Designing a minibinder against a RelE/ParE family toxin

The surface covered by the binder is a helical face and its neighbouring strands on a type II toxin-antitoxin system RelE/ParE family toxin from Flavobacteriaceae. The 84-residue minibinder meets it with two helices and the loop between them. Every structure and binding effect described here is predicted by computation rather than measured.

Target sequence: MVEVVWRKLALKQLNEAYTFIKKDSLPAAEKVRDEIFDKAEALKLNPEIYPIDKYRKDNDGSVRAFEVYHYRIAYQITKSQIRILIVRHSKREPFKY

Starting binder sequence: MKKVEKILDRLFRMFASAGDDDDEDEDYDEIINSILNNVEEELKNEFGKDYKEVMIKILKELIEEMPDYPGIEVFKEFLKKLES

The predicted pose of the binder on its target:
């Protein structure tokens, strides 16, 4: 059974995204956080639903990404896990990770 | 209570998957505290002055369901502050 796990960095970034949005709207912050979380958890049902992450250097096809609102969520499919790697604002995406 | 149940389910899934990984130098205690502070603020907005009882119940449930969780002392410290 493939399980979804969150890297410590990804948890930190999700919480930072929530905190940033909350400054303007608590309901919006909750909605974005919940949608990111729910979509990440649903990956266990269809890990390859989203396209391969083109920003990941030397990607062997195991790292994919989706977007919610203006956040990019990258994840890696392994034999036993779906590892949530980053949650970053799309305009701040590094050219390598 | 549907909102409380959703919050608790999210926290269980986020923290249950947590553990040592390849993210060096991340202060997991600080990350846990930041998440709990945000939950406290959510509960204040939803329940007003009654928020403490809800937060205490959430923390007790996390401690009961994950007794070997590496960050459990953070839950216990937060709980102690709310109950003091």
């Amino acid at each position: 059974m493939v399980e979804v796990v969150w890297r410590k960095l990804a948890l930190k970034q999700l919480n930072e995204a929530y905190t940033f949005i909350k400054k303007d709207s608590l309901p919006a912050a909750e909605k974005v956080r919940d949608e990111i979380f729910d979509k990440a958890e649903a990956l266990k049902l269809n890990p390859e639903i989203y396209p391969i992450d083109k920003y990941r250097k030397d990607n062997d096809g195991s790292v994919r990404a989706f977007e919610v609102y203006h956040y990019r969520i990258a994840y890696q499919i392994t034999k036993s896990q779906i590892r949530i790697l980053i949650v970053r604002h799309s305009k701040r995406e590094p050219f390598k990770y | 209570m549907k909102k409380v149940e959703k919050i608790l389910d999210r926290l269980f899934r986020m923290f249950a998957s947590a553990g040592d990984d390849d993210d060096e130098d991340e202060d997991y205690d600080e990350i846990i505290n930041s998440i709990l502070n945000n939950v406290e603020e959510e509960l204040k907005n939803e329940f007003g002055k009654d928020y403490k009882e809800v937060m205490i119940k959430i923390l007790k449930e996390l401690i009961e369901e994950m007794p070997d969780y590496p960050g459990i002392e953070v839950f216990k410290e937060f709980l102690k502050k709310l109950e003091s």

Each variant is made from, and compared with, the current lead, which at first is the starting design. All swaps are in the binder.

Variant 1. Binder Glu41, in the second helix, only grazes target Lys22. What does Glu41 to Pro do?

Result: The variant ranks far lower, and no reliable bound arrangement emerges. With so little contact to lose, the likely cause is the backbone: proline lacks the amide hydrogen that a helix needs for hydrogen bonding. The lead is unchanged.

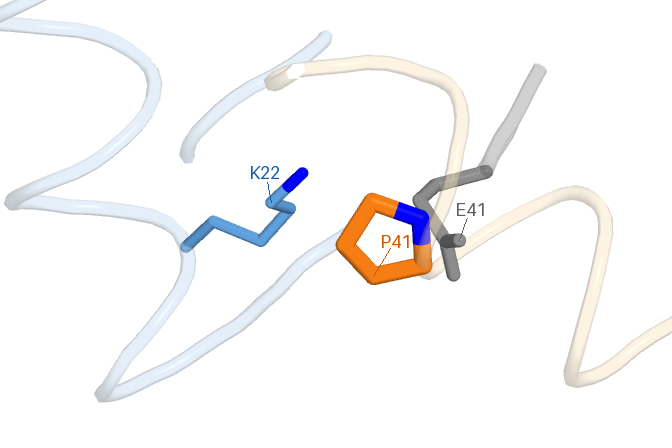
Glu41 to Pro near target Lys22, with the old side chain gray, the new one orange and target residues blue, as in all close-ups. The close-ups each come from a single predicted structure, whose polar contacts are dashed; the text counts only contacts that most of the models share.

Variant 2. Binder Lys3, in the first helix, forms a salt bridge with target Glu30. Binder Glu42 lies against that same like-charged residue and pairs with target Arg33, while binder Glu41 brushes target Lys22. How do Lys3 to Phe, Glu41 to Pro and Glu42 to Asp fare together?

Result: The set is expected to hurt greatly and is dropped. The binder's placement is uncertain. Pro41 alone does similar damage, so the other swaps cannot be judged.

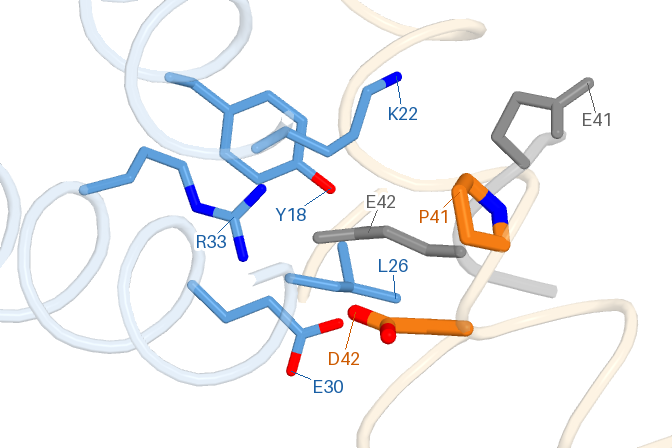
Glu42 to Asp and Glu41 to Pro, overlaid on the earlier design's pose near target Lys22, Glu30 and Arg33.

Variant 3. Binder Arg13, in the first helix, rests on target Phe37 and forms a salt bridge with target Glu41, close to the like charge of target Lys44. Binder Ile35, in the second helix, leans on target Asn15. What follows from Arg13 to Ile with Ile35 to Ala?

Result: It scores below the current lead, which stays. Ile13 keeps touching target Phe37 and Glu41 but cannot form the salt bridge, and Ala35 hardly reaches target Asn15. Binder Ser34 and Asn38 lose their hydrogen bonds to Asn15, which bonds to the backbone of binder Ile31 instead. Either the lost charge pair or this rearrangement could be responsible.

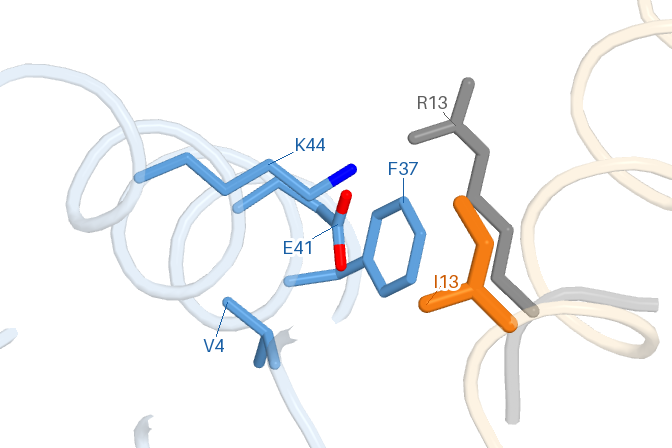
Arg13 to Ile beside target Phe37, Glu41 and Lys44.

Variant 4. Binder Asp21, in the loop, hydrogen-bonds to the backbone of target Lys8. Binder Tyr28, in the second helix, touches that lysine, and binder Glu41 skims target Lys22. What is the effect of Asp21 to Asn, Tyr28 to Thr and Glu41 to Pro?

Result: The combination is predicted to be strongly deleterious and is discarded. No dependable complex is found. The proline is again a sufficient explanation, so little is learned about positions 21 and 28.

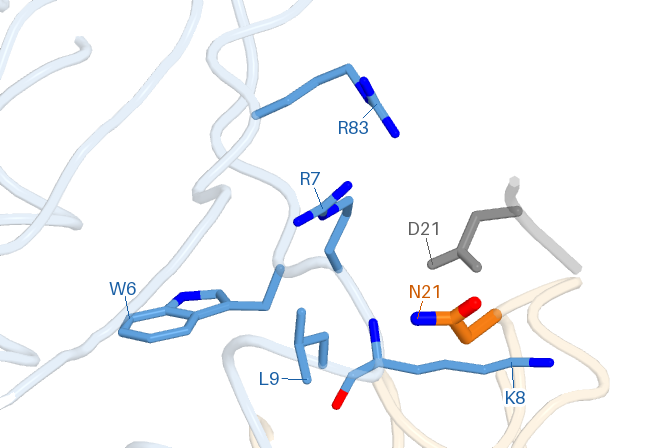
Asp21 to Asn, overlaid on the earlier design's pose near target Arg7, Lys8 and Leu9.

Variant 5. Binder Ile31, in the second helix, sits against target Lys8 and Lys12. How does Ile31 to Gln compare?

Result: It scores far below the current lead and is not kept. The binder has no well-defined position on the target. Lysine has a long hydrocarbon stem beneath its charge, and a branched nonpolar side chain probably fits between these stems better than a polar amide.

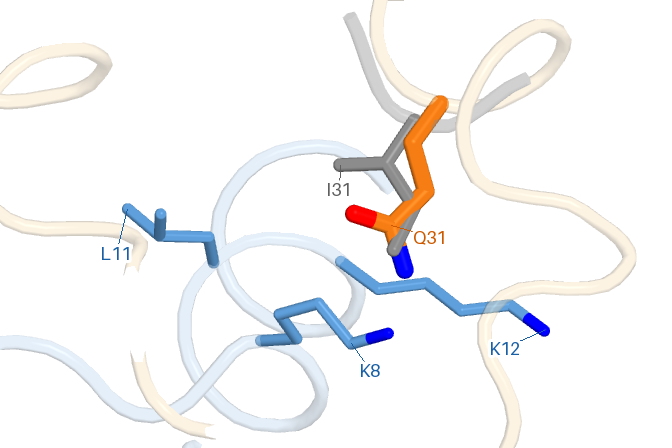
Ile31 to Gln among target Lys8, Leu11 and Lys12.

Variant 6. Binder Arg13 contacts target Phe37 and pairs with target Glu41. In the loop, binder Asp23 pairs with target Arg7 and hydrogen-bonds to the backbone of target Lys8 and Leu9. Binder Glu41 lightly touches target Lys22. What happens with Arg13 to Tyr, Asp23 to Pro and Glu41 to Asp?

Result: The modelled interaction gets much weaker, so the lead stands. Tyr13 reaches target Val4 and Phe37 and hydrogen-bonds to target Glu41, while Asp41 forms a salt bridge with target Lys22. However, Pro23 makes no lasting contact, and binder Glu26 loses its salt bridge to target Lys12. A loosened loop is a plausible cause, though no swap is isolated.

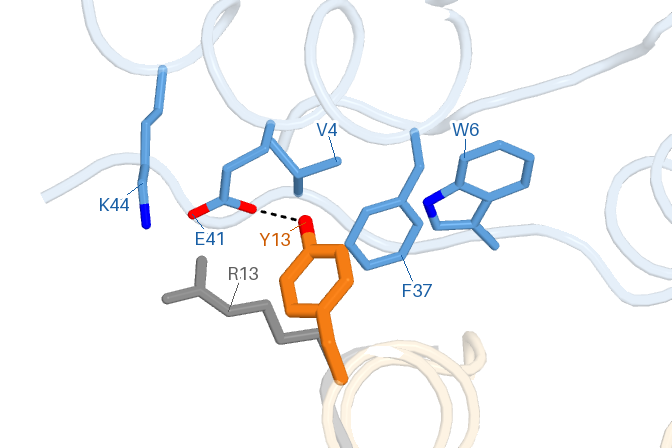
Arg13 to Tyr near target Val4, Phe37 and Glu41.

Variant 7. Binder Asn38, in the second helix, hydrogen-bonds to target Asn15, Thr19 and Lys22 and touches target Tyr18. Binder Arg13 lies on target Phe37 and pairs with target Glu41. What comes of Arg13 to His with Asn38 to Phe?

Result: This pair ranks far lower and is set aside, with no trustworthy binding geometry. Phenylalanine cannot supply the asparagine's hydrogen bonds, and histidine is shorter than arginine and usually uncharged. Either loss may matter.

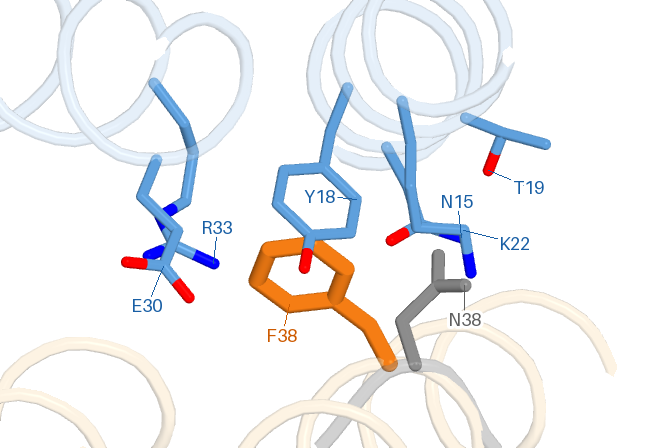
Asn38 to Phe, overlaid on the earlier design's pose near target Asn15, Tyr18, Thr19 and Lys22.

Variant 8. Binder Ile35 rests against target Asn15 from within the second helix. What does Ile35 to Pro do?

Result: The swap is expected to hurt badly, and the lead is retained. The model cannot place the binder with confidence. As at position 41, proline probably distorts a helix that presents much of the interface.

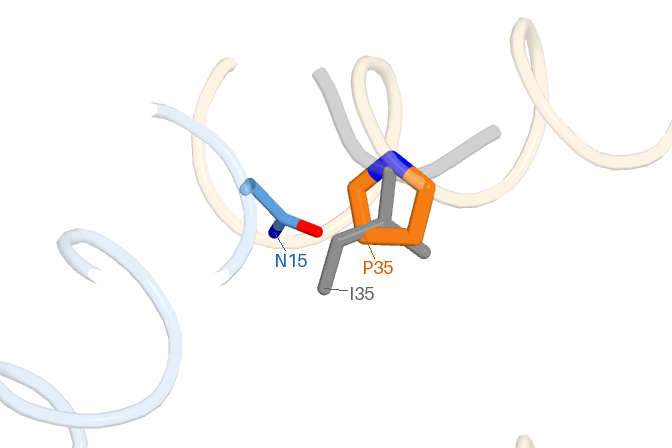
Ile35 to Pro beside target Asn15.

Variant 9. Binder Arg10, in the first helix, touches target Arg33 and Phe37 and pairs with target Asp34. In the loop, binder Asp22 pairs with target Arg83, while binder Ser34, in the second helix, hydrogen-bonds to target Asn15. How do Arg10 to Gln, Asp22 to Glu and Ser34 to Trp perform?

Result: They score far below the current lead and are not adopted. The docking is unresolved. Tryptophan may crowd a site that holds a small serine, but the other swaps could contribute.

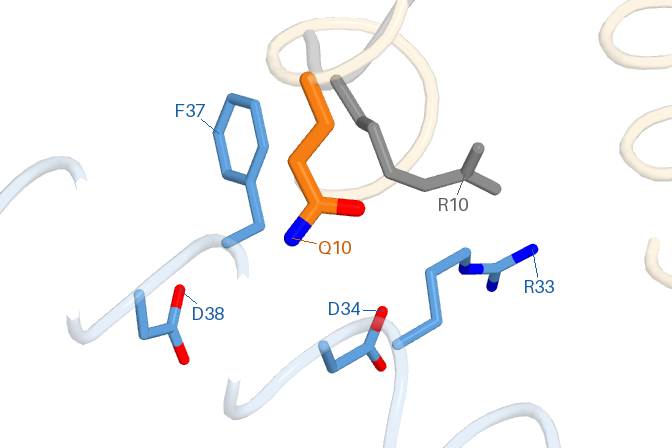
Arg10 to Gln near target Arg33, Asp34 and Phe37.

Variant 10. Binder Lys3 and Asp22 form salt bridges with target Glu30 and Arg83, respectively. What is the effect of Lys3 to Arg with Asp22 to Glu?

Result: The pair is predicted to be about neutral, and the lead stays. Arg3 keeps its salt bridge, whereas Glu22 has no persistent partner. The bridge from position 22 therefore seems dispensable, which also makes Glu22 an unlikely main cause in variant 9.

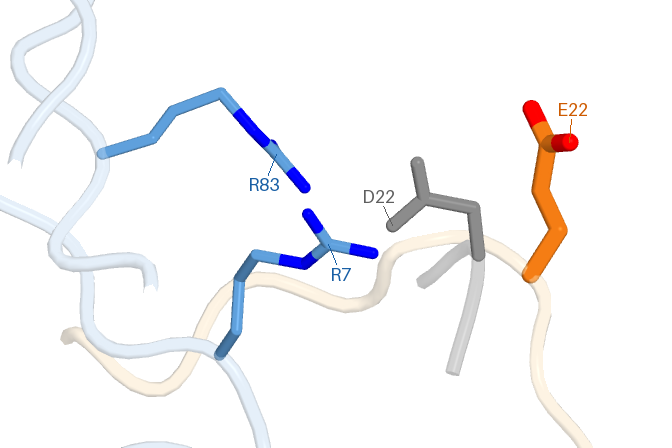
Asp22 to Glu near target Arg7 and Arg83.

Variant 11. Binder Arg10 pairs with target Asp34 and lies against target Phe37 and the like-charged Arg33. What happens with Arg10 to Met alone?

Result: The modelled interaction gets stronger, and this becomes the current lead. Met10 still touches target Arg33 and Phe37. Binder Met14 gains contact with target Trp6, and binder Ile31 with target Leu11, although binder Asp23 loses its bridge to target Arg7. Removing charge repulsion and placing a nonpolar chain by the aromatic ring apparently outweighs losing the Asp34 salt bridge.

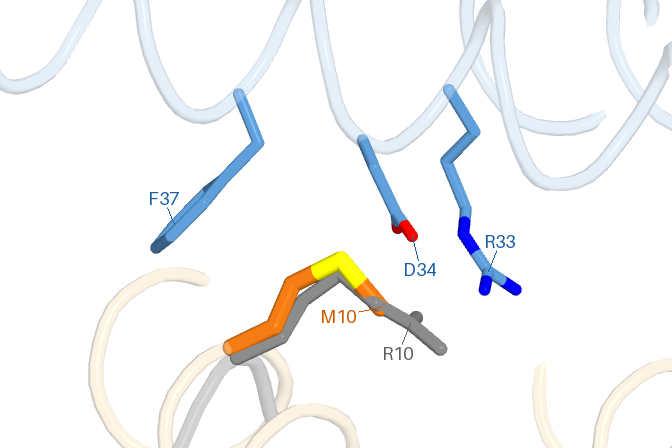
Arg10 to Met beside target Arg33, Asp34 and Phe37.

Variant 12. Binder Asp25, in the loop, has no steady partner on the target, and binder Ser34 hydrogen-bonds to target Asn15. How does Asp25 to Asn with Ser34 to Leu compare?

Result: It ranks lower and is not carried forward. Asn25 just brushes target Lys8, and Leu34 touches target Asn15 without a hydrogen bond. Binder Met14 loses target Trp6 and Leu14, and binder Ile31 loses target Leu11. The larger leucine may shift the binder off these nonpolar residues, though the loop's lost charge could also matter.

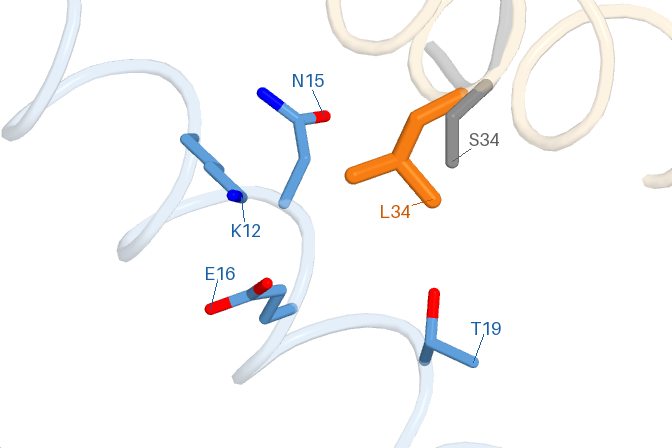
Ser34 to Leu near target Lys12, Asn15 and Thr19.

Variant 13. Binder Met10 lies on target Arg33 and Phe37, binder Asp20 in the loop makes no stable target contact, and binder Asn45 in the second helix touches target Leu26. What follows from Met10 to Arg, Asp20 to Gly and Asn45 to Lys?

Result: The set is predicted to be highly deleterious, and the lead holds. Arg10 regains target Asp34 but sits by the positive Arg33 and no longer covers Phe37. Gly20 has no lasting contact, and Lys45 still meets target Leu26. Undoing variant 11 probably explains part of the drop, and a more flexible loop may add to it.

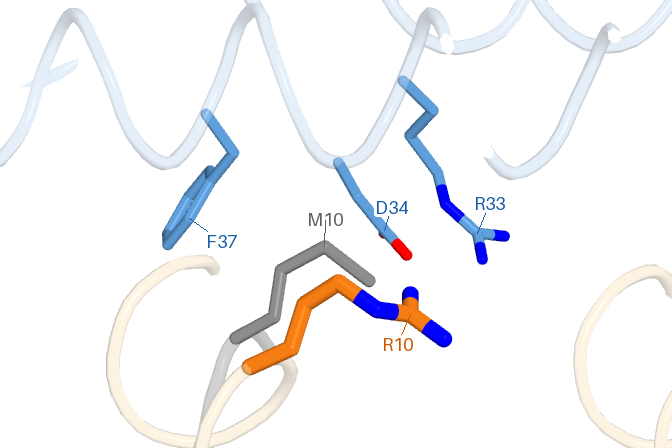
Met10 to Arg near target Arg33, Asp34 and Phe37.

Variant 14. Binder Ala18, at the start of the loop, grazes target Trp6, Lys8 and Leu11, and binder Ile35 leans on target Asn15. What do Ala18 to Trp and Ile35 to Ser do?

Result: The variant ranks far lower and is dropped. Trp18 contacts target Lys8, and Ser35 hydrogen-bonds to target Asn15. However, binder Ser17 loses its bond to the backbone of target Trp6, and binder Ser34 and Asn38 lose theirs to Asn15. The Asn15 losses echo variant 3, suggesting that Ile35 supports its neighbours' bonds. The tryptophan may also be too bulky.

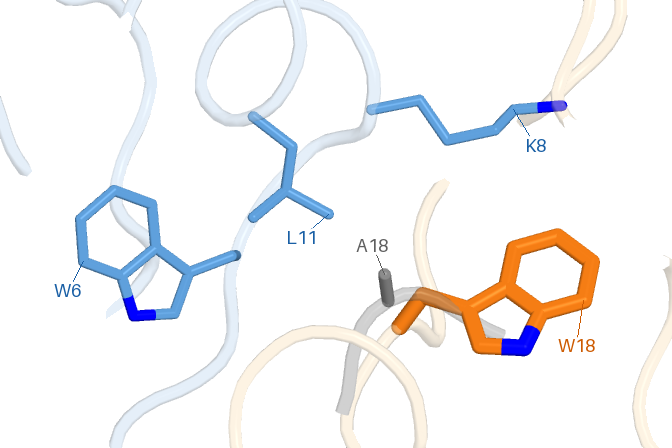
Ala18 to Trp beside target Trp6, Lys8 and Leu11.

Variant 15. In the first helix, binder Phe12 has no steady target contact, while binder Met14 nestles among target Trp6, Leu11, Leu14 and Phe37. Binder Asn45 touches target Leu26. How do Phe12 to Tyr, Met14 to Leu and Asn45 to Tyr fare?

Result: They are expected to help, and all pass into the new lead. Tyr12 stays off the interface, binder Leu14 keeps the methionine's partners, and Tyr45 covers target Leu26 and Pro27. Binder Phe15 and Ile35 also reach target Leu11. Broader nonpolar contact is a likely reason, but no single swap can take the credit.

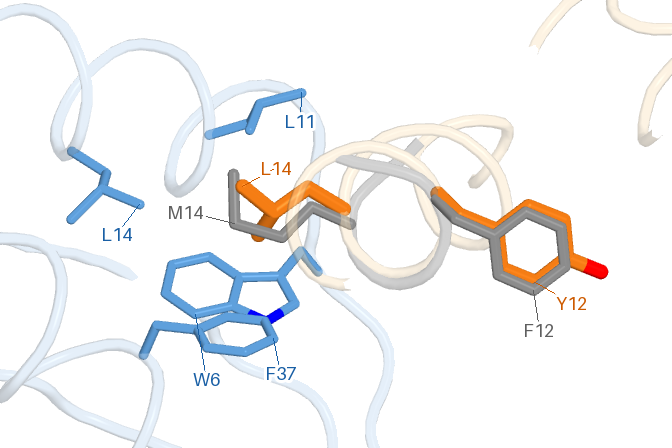
Met14 to Leu and Phe12 to Tyr, shown with target Trp6, Leu11, Leu14 and Phe37.

Variant 16. In the current lead, binder Glu41 forms a salt bridge with target Lys22. What does Glu41 to Met do?

Result: It ranks about level, so Glu41 stays. Met41 lies along target Lys22 and Leu26, and this nonpolar contact seems to offset the lost charge pair. That tolerance supports a backbone explanation for the effect of proline here.

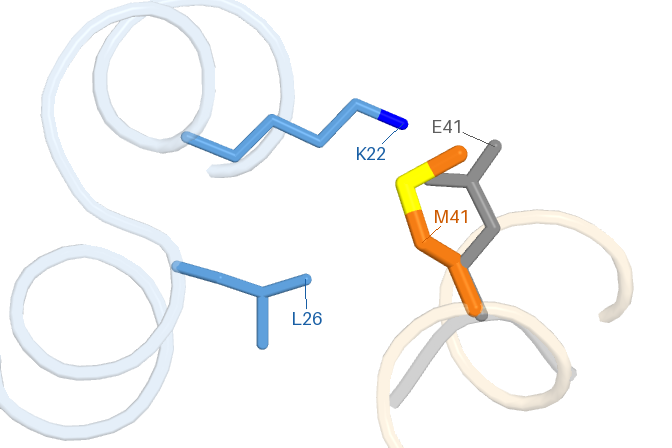
Glu41 to Met beside target Lys22 and Leu26.

Variant 17. Binder Glu26, in the loop, now has no lasting target contact, and binder Tyr28 touches target Lys8. What is the effect of Glu26 to Leu with Tyr28 to Phe?

Result: The pair scores above the current lead and is kept. Binder Leu26 settles against target Lys8 and Leu9, and Phe28 touches target Lys8 and Leu11, while binder Ile31 loses Leu11. Together the swaps probably give the lysine stem and nearby leucines a better nonpolar cover.

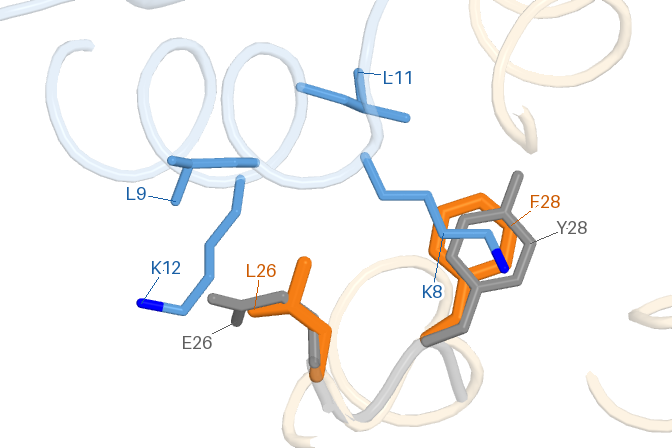
Tyr28 to Phe and Glu26 to Leu near target Lys8, Leu9 and Leu11.

Variant 17 is the best design overall. It ranks far higher than the start and has a confidently predicted interface. It carries Arg10 to Met, Phe12 to Tyr, Met14 to Leu, Glu26 to Leu, Tyr28 to Phe and Asn45 to Tyr.

Final binder sequence: MKKVEKILDMLYRLFASAGDDDDEDLDFDEIINSILNNVEEELKYEFGKDYKEVMIKILKELIEEMPDYPGIEVFKEFLKKLES

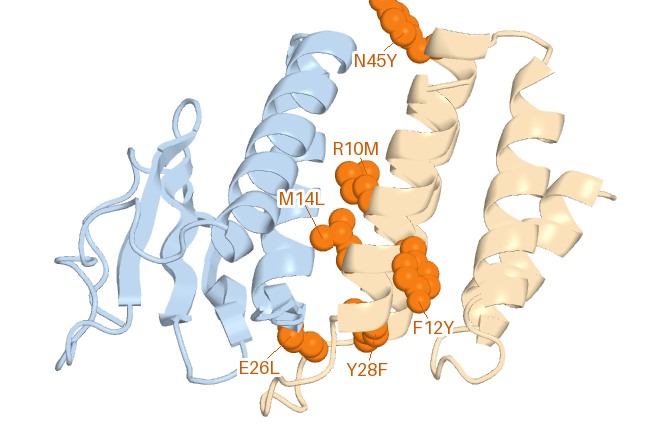
The whole final complex, with the target pale blue, the binder pale orange and the side chains that differ from the start as orange spheres.

What does this target want from a binder? The predictions favor nonpolar side chains at several sites: methionine at binder position 10 against target Arg33 and Phe37, and leucine or methionine at 14 among target Trp6, Leu11, Leu14 and Phe37. Binder Ile31 covers target Lys12, and binder Ile35 meets target Leu11 and Asn15. Binder Leu26 and Phe28 around target Lys8, and Tyr45 over target Leu26 and Pro27, are favored too, though only as parts of combined swaps.

The predictions also favor keeping the polar contacts, on evidence that is less direct. Binder Ser17 and Asp21 bond to the target backbone, binder Ser34 and Asn38 bond to target Asn15, and binder Arg13 pairs with target Glu41. Binder positions 3, 22 and 41 tolerate some change. The models argue against proline in the second helix, glutamine at 31 and arginine at 10 beside target Arg33. More tentatively, they disfavor small residues at 35 and bulky ones at 18, 34 and 38.